The target was an SH3 domain-containing protein from Hyphomicrobiales, possibly a single domain of it.

Target sequence: MLYVFPPGTSATVIADYARPYPDPIRVRAGEAVVPDAERTRATDFLGWTWCTGPDGRCGWVPNAWMRADADGVMRMIRDFAALEHDVRRGDRAILHFSESGFVFASVRGEAAWIPDAVLELDGGRTGAGESSVRRGG

Starting nanobody, numbered sequentially along the chain: EVQLVESGGGLVQAGESLRLSCAASGSGFIIYFMGWYRQPPGKQREGVAAISHLSSTDYAESVKGRFAISKANAKNTVYLQMNSLRPEDTAVYYCKVFTLSPSYWGQGTQVTVSS

Predicted starting complex, target first:
Amino acid sequence: MLYVFPPGTSATVIADYARPYPDPIRVRAGEAVVPDAERTRATDFLGWTWCTGPDGRCGWVPNAWMRADADGVMRMIRDFAALEHDVRRGDRAILHFSESGFVFASVRGEAAWIPDAVLELDGGRTGAGESSVRRGG
Amino acid sequence: EVQLVESGGGLVQAGESLRLSCAASGSGFIIYFMGWYRQPPGKQREGVAAISHLSSTDYAESVKGRFAISKANAKNTVYLQMNSLRPEDTAVYYCKVFTLSPSYWGQGTQVTVSS
Repeated sequence: MLYVFPPGTSATVIADYARPYPDPIRVRAGEAVVPDAERTRATDFLGWTWCTGPDGRCGWVPNAWMRADADGVMRMIRDFAALEHDVRRGDRAILHFSESGFVFASVRGEAAWIPDAVLELDGGRTGAGESSVRRGG
Repeated sequence: EVQLVESGGGLVQAGESLRLSCAASGSGFIIYFMGWYRQPPGKQREGVAAISHLSSTDYAESVKGRFAISKANAKNTVYLQMNSLRPEDTAVYYCKVFTLSPSYWGQGTQVTVSS
């Protein structure tokens, strides 16, 4: 479920993380995506589905950001770009919003996804603590 | 590699409460979600609740308002408070830990709710 951080929320990276996909799926609202149920099940990435977009790029798409239309075609309900950060322990992040365990955040002036598991909110508190995540896929 | 220790299952009357816990231990892992699944008699395993490192939660519709998931990150431990239990909640409850790759299952704990 989407959670929007208060403006200026900052965090520190507490573990190195390298993005697994250098050129992943990028799609706009209304575009069709093709889910891969076998790959999705095999990796078991909670709240995400492995999809192929219209241009052949693949990647994990949030379950909550797509819906089947009347013909059973899965379509995006908002724009989505799957690119993730490469980060190292000690990097600073400004957090914008989160979805199913990932945070869309700015690091060194670039915005991309990062797992919330590698972040610690500055000040040592659970400032975003209560979750508004309501549904997974 | 991750090892899971589950506890808290049992037999209770409808309307009563139980609290499940699951502690993850091991080395070389980063946990991004911890959660609970259940398998009712004769049915497929289904998701119940999950919580992320920064405390994003997700609940099945059938348990919203009755079950509460929480965690102690320093102990890599997740808890499921199950209130107002119903006979339909009877199932084997499995802890699941999602690392960045792979995920790990507990061995399961039986919860039986008699009418």

All structures and effects on binding described here were predicted by computation, not measured.

## Step 1: H53D

The binder's H53, in CDR2, packed against target D116 and A117 and hydrogen-bonded to the backbone of L119. Swapping it for aspartate gave weaker predicted binding, and the starting design remained the current lead. The variant could not be placed reliably on the target. Aspartate probably could not reproduce the histidine's hydrogen bond, and it would bring negative charge near D116.

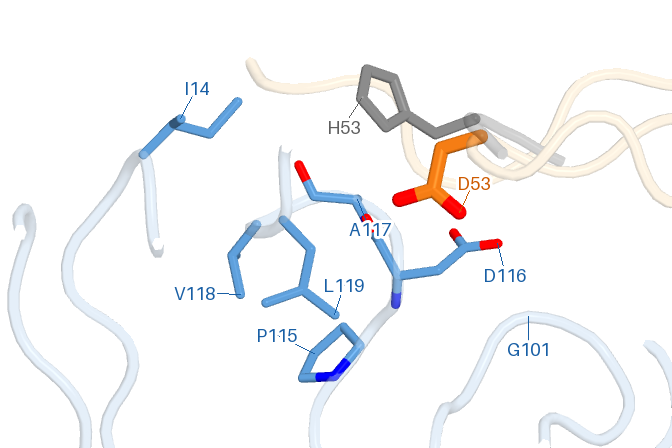
H53D overlaid on the earlier pose near target D116, A117 and L119, with the old side chain gray, the new one orange and target residues blue. Throughout, dashed lines are the polar contacts of just the one model drawn; a bond that most other predictions lack is treated as absent in the text.

## Step 2: F98W

F98, in the binder's CDR3, only grazed target D44. With tryptophan there, predicted binding was stronger, and the variant became the current lead. W98 packed against target L46, suggesting that the larger ring reached a hydrophobic surface that phenylalanine had missed.

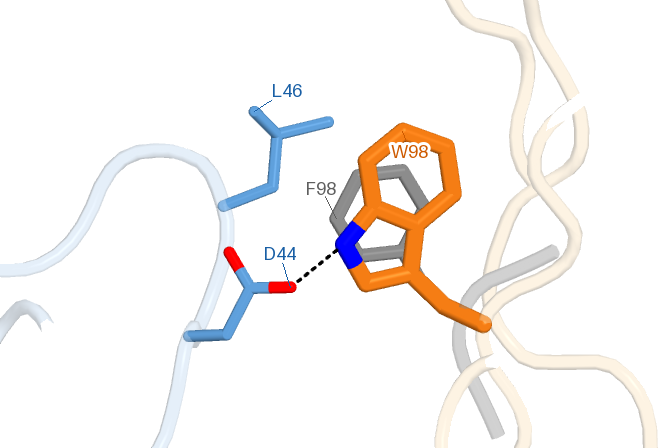
F98W beside target D44 and L46.

## Step 3: A50F

This swap replaced A50, a CDR2 residue in light contact with target L46. Predicted binding was much weaker, so alanine stayed. No dependable pose emerged, possibly because the space beside L46 could not hold an aromatic ring.

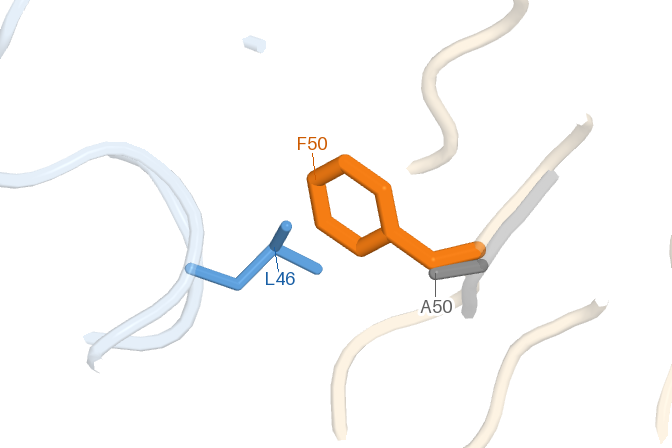
A50F overlaid on the earlier pose beside target L46.

## Step 4: Y32A

In the current lead, Y32 of CDR1 rested against target F102. Trimming it to alanine strengthened predicted binding, and the swap was carried forward.

A32 made only faint contact with target D116 and A117, and the nanobody shifted. Its F33 moved from target L46 to F45, while its framework residues Y37 and Q44 gained hydrogen bonds to the target's D44 backbone and R41, respectively. The salt bridge from binder K96 to target D44 was lost. Removing the bulky ring probably allowed a better overall fit.

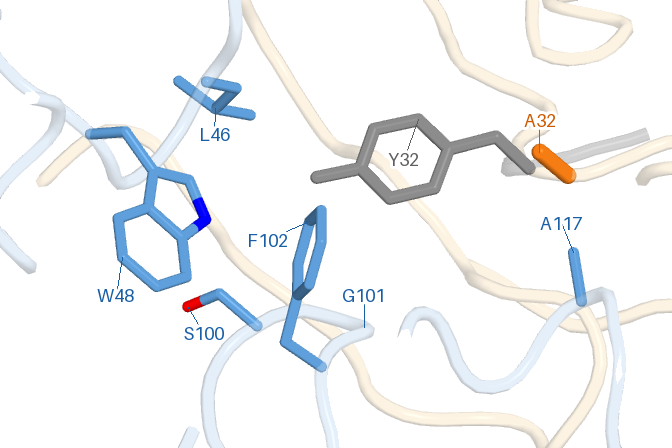
Y32A with target F102, A117 and neighboring residues.

## Step 5: I31M

The neighboring CDR1 residue, I31, lay just within reach of target A117. Methionine made predicted binding much weaker and was not kept. M31 touched A117 just as lightly, while binder D58 drew away from target E99 and stopped packing on S100. These changes did not clearly explain so large a drop.

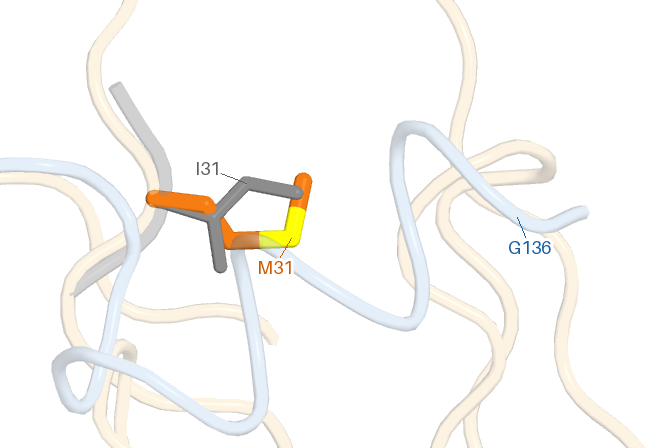
I31M with target G136.

## Step 6: L54D

L54, in CDR2, packed against target D116 and hydrogen-bonded to it through its own backbone. Aspartate in its place sharply weakened predicted binding, leaving the current lead unchanged. The model found no convincing pose. The site may need a nonpolar side chain, and a carboxylate beside D116 could have added repulsion.

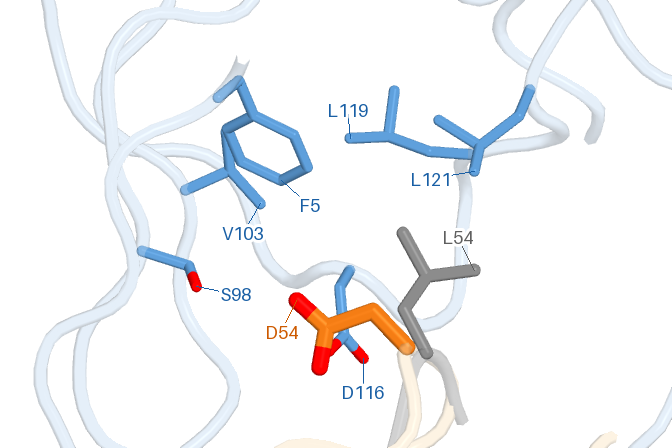
L54D overlaid on the earlier pose near target F5, V103, D116, L119 and L121.

## Step 7: S56T

The binder's S56, also in CDR2, packed on target S100 and hydrogen-bonded to the backbones of S100 and G101. Predicted binding was weaker with threonine, so serine was retained. T56 kept only the bond to G101, and binder T57 lost its backbone hydrogen bond to target M1. The extra methyl group probably disturbed a close fit against this target loop.

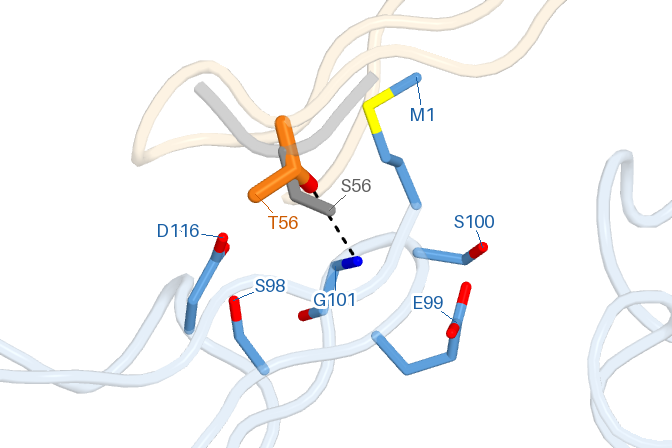
S56T with target M1, S100 and G101.

## Step 8: H53M

Methionine replaced H53, which packed on target D116 and A117, bonded to the L119 backbone and used its own backbone to bond to D116. The result was weaker predicted binding, and the swap was dropped.

M53 kept the backbone bond and the A117 contact but lost the D116 packing and the L119 bond. Elsewhere, binder L100 gained contact with target Y17, while binder I30 left A117 and T57 lost its bond to M1. As with aspartate, the missing ring and its hydrogen bond were the likely cause.

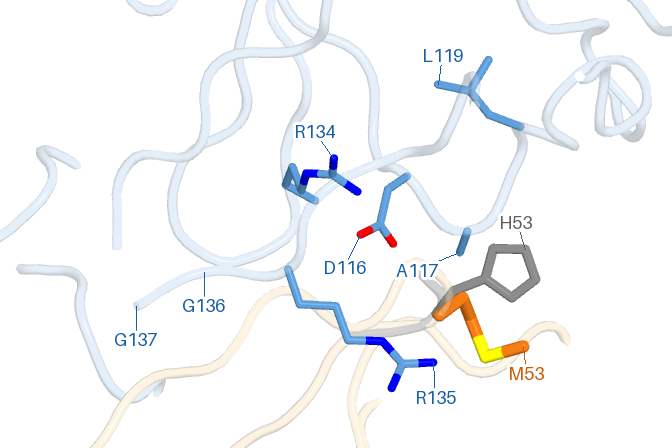
H53M beside target D116, A117 and L119.

## Step 9: F33L

F33, in CDR1, packed against target F45, S100, G101 and F102. Leucine left predicted binding about the same, and the current lead kept phenylalanine. L33 merely brushed F45, the pose shifted, and binder S56 no longer packed on S100. Binder W98, however, gained contact with target F102, which may have offset these losses.

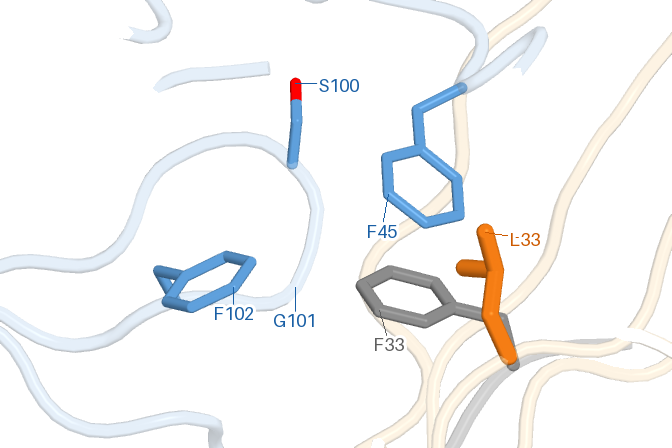
F33L with target F45, S100, G101 and F102.

## Step 10: L54R

The binder's L54, with its packing and backbone bond to target D116, was swapped for arginine. Predicted binding became much weaker, and leucine stayed. No reliable pose was obtained, although arginine could in principle pair with D116. Since both charges had fared badly, the loss of hydrophobic character seemed a better explanation than repulsion alone.

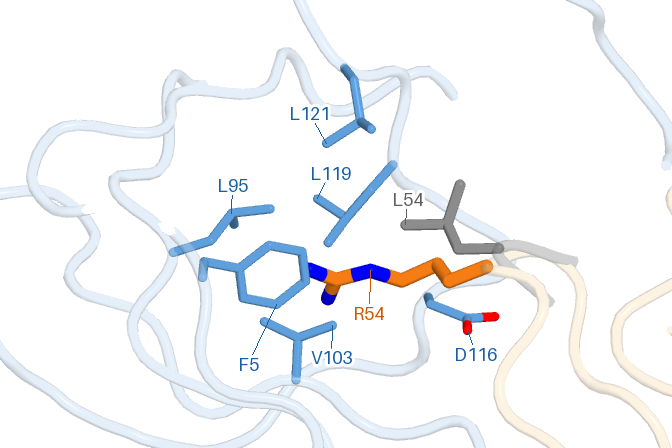
L54R overlaid on the earlier pose near target F5, V103, D116, L119 and L121.

## Step 11: H53W

Tryptophan took the place of H53, which contacted target D116, A117 and L119. This variant's predicted binding was much weaker, and it was set aside. W53 preserved the contacts with D116 and A117 but not the hydrogen bond to L119, and binder T57 again lost its bond to target M1. An aromatic ring alone was apparently insufficient, with histidine's size and hydrogen-bond geometry likely both mattering.

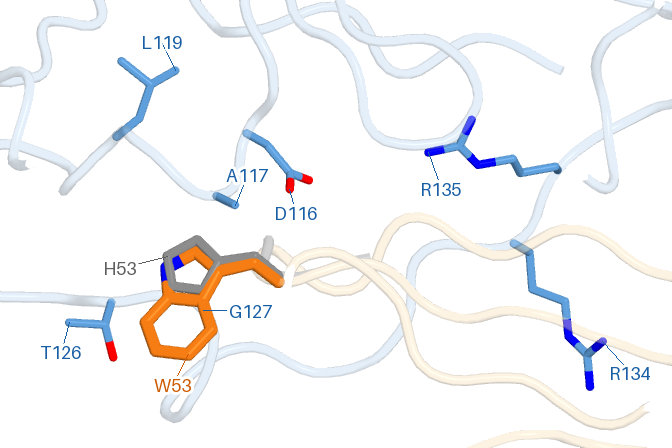
H53W beside target D116, A117 and L119.

## Step 12: D58G

The binder's D58, in CDR2, packed on target L46, G47 and S100 and hydrogen-bonded to S100, while sitting near the like-charged E99. Swapping it for glycine greatly weakened predicted binding, so aspartate remained. G58 had only marginal contact with L46, and the bond from binder T57 to target M1 disappeared. The lost interactions, perhaps along with added backbone flexibility, appeared to outweigh any relief from repulsion.

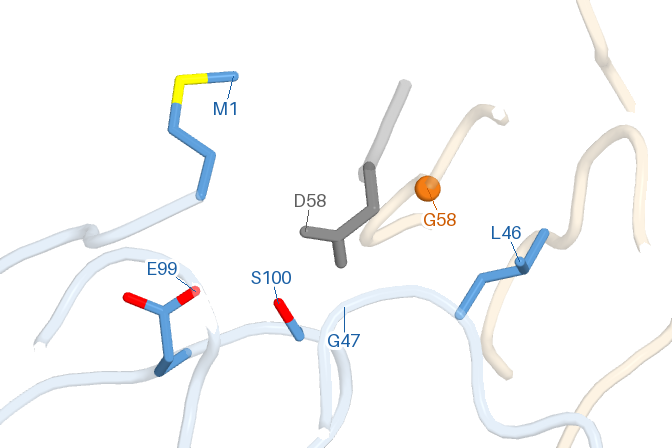
D58G with target M1, L46, G47, E99 and S100.

## Step 13: S52K

S52, in CDR2, formed a hydrogen bond with target D116. Lysine there gave much weaker predicted binding and was not carried forward. The complex had no well-defined pose. Despite its complementary charge, lysine was probably too long for a site suited to a short hydrogen-bond donor.

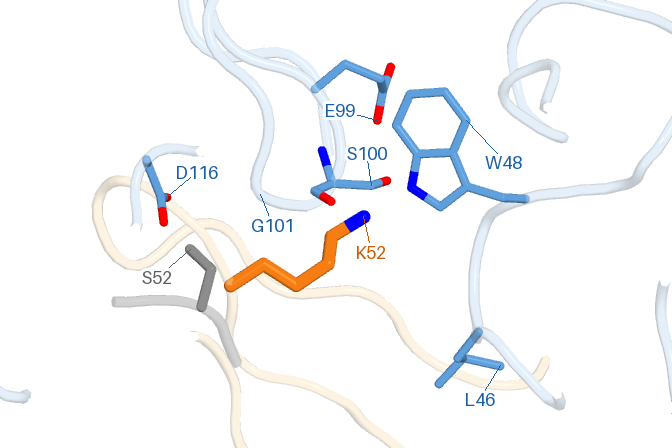
S52K overlaid on the earlier pose near target L46, W48, S100, G101 and D116.

## Step 14: P102G

The binder's P102, in CDR3, had no persistent contact with the target. Predicted binding was stronger with glycine, and this variant became the current lead. G102 made no lasting contact either, but the pose shifted. Direct contacts did not account for the gain, though releasing proline's backbone constraint may have let the loop settle differently.

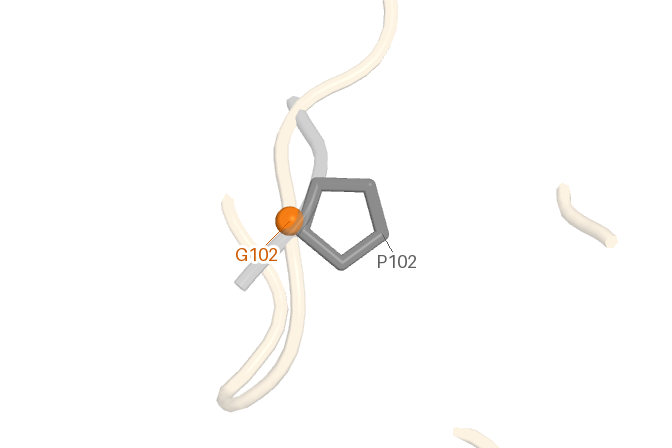
P102G, with no target residue close enough to be drawn.

## Step 15: L54F

Phenylalanine was introduced at L54, which still packed on target D116 and bonded to it through the backbone. Predicted binding was essentially unchanged, and the current lead stood. F54 preserved both interactions and also packed against target F5, V103, L119 and L121, but binder H53 lost its hydrogen bond to L119. The added hydrophobic contact and the lost bond may have canceled out.

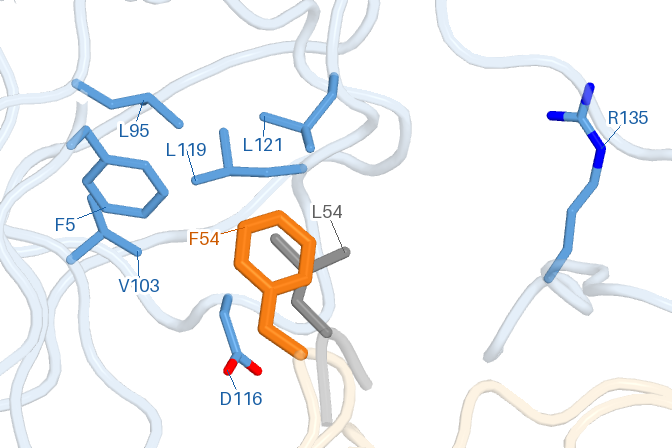
L54F with target F5, V103, D116, L119 and L121.

## Step 16: L54D

Aspartate again replaced the leucine contacting target D116, this time in a binder carrying P102G. Predicted binding was again much weaker, and the swap was discarded. The pose was uncertain, as before, consistent with a charge being poorly tolerated beside the hydrophobic patch that F54 had reached.

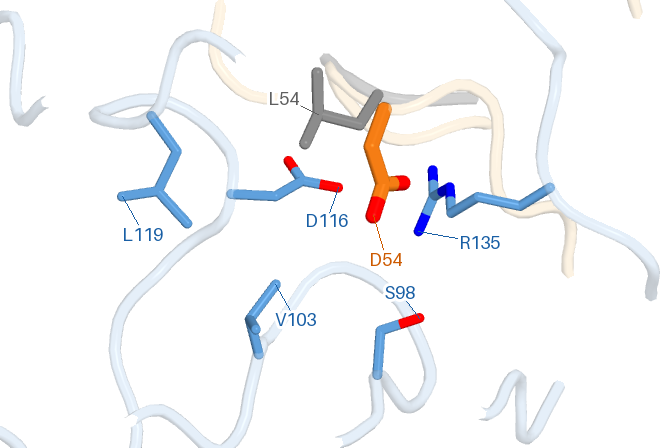
L54D overlaid on the earlier pose near target V103, D116 and L119.

## Step 17: L54Q

This step exchanged L54, the leucine against target D116, for neutral but polar glutamine. Much weaker predicted binding followed, so leucine was kept. This variant also lacked a trustworthy pose, suggesting that polarity was unfavorable here even without a charge.

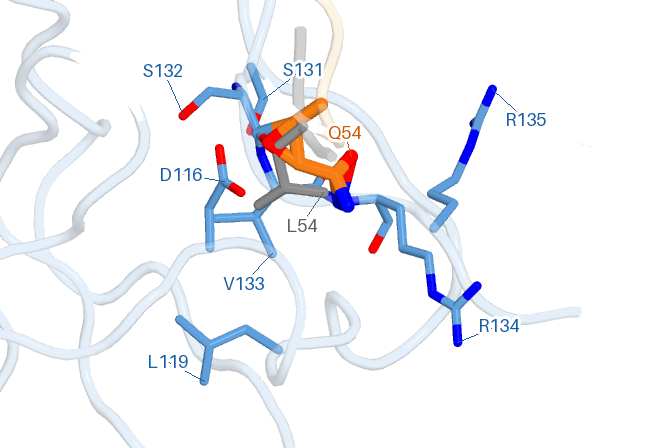
L54Q with target D116, L119 and S131 through R135.

## The resulting design

The best design was that of step 14, which combined F98W, Y32A and P102G. Its predicted binding was much stronger than that of the starting nanobody, and its interface was modeled with confidence.

Final sequence: EVQLVESGGGLVQAGESLRLSCAASGSGFIIAFMGWYRQPPGKQREGVAAISHLSSTDYAESVKGRFAISKANAKNTVYLQMNSLRPEDTAVYYCKVWTLSGSYWGQGTQVTVSS

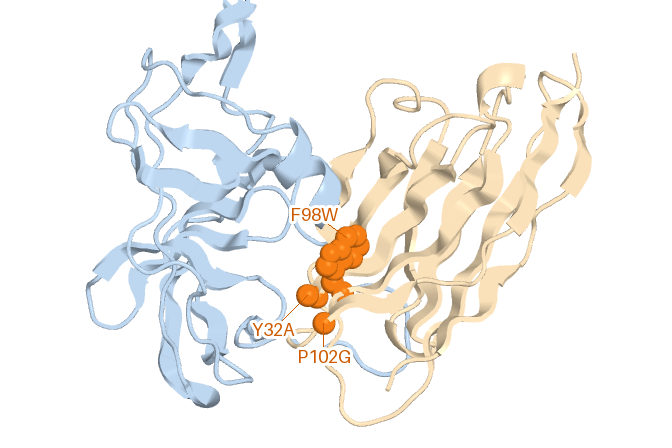
The whole final complex, with the target pale blue, the binder pale orange and the side chains that differ from the start as orange spheres.

## What the predictions favor

CDR2 carried much of the modeled interface. Facing target D116 through L119, the predictions favored a small hydrogen-bond donor at binder position 52, histidine at 53, and leucine or phenylalanine at 54. Along target S100 and G101, they favored serine at 56 and aspartate at 58, despite the nearby E99. Beside target L46, alanine suited position 50.

Outside CDR2, binder F33 covered target F45 and S100 through F102, although leucine did about as well. Binder Y37 and Q44 hydrogen-bonded to target D44 and R41, and binder L100 packed on target V118, but none of these three positions was varied. The predictions also favored alanine at binder position 32, tryptophan at 98 and glycine at 102. None of these was among the main final contacts, so they may have helped by changing how the nanobody sat.

The predictions argued against long or bulky side chains at binder positions 50 and 52, polar or charged ones at 54, and even the added methyl of threonine at 56. They likewise disfavored replacing the binder's H53, removing the side chain of D58 or swapping I31 for methionine.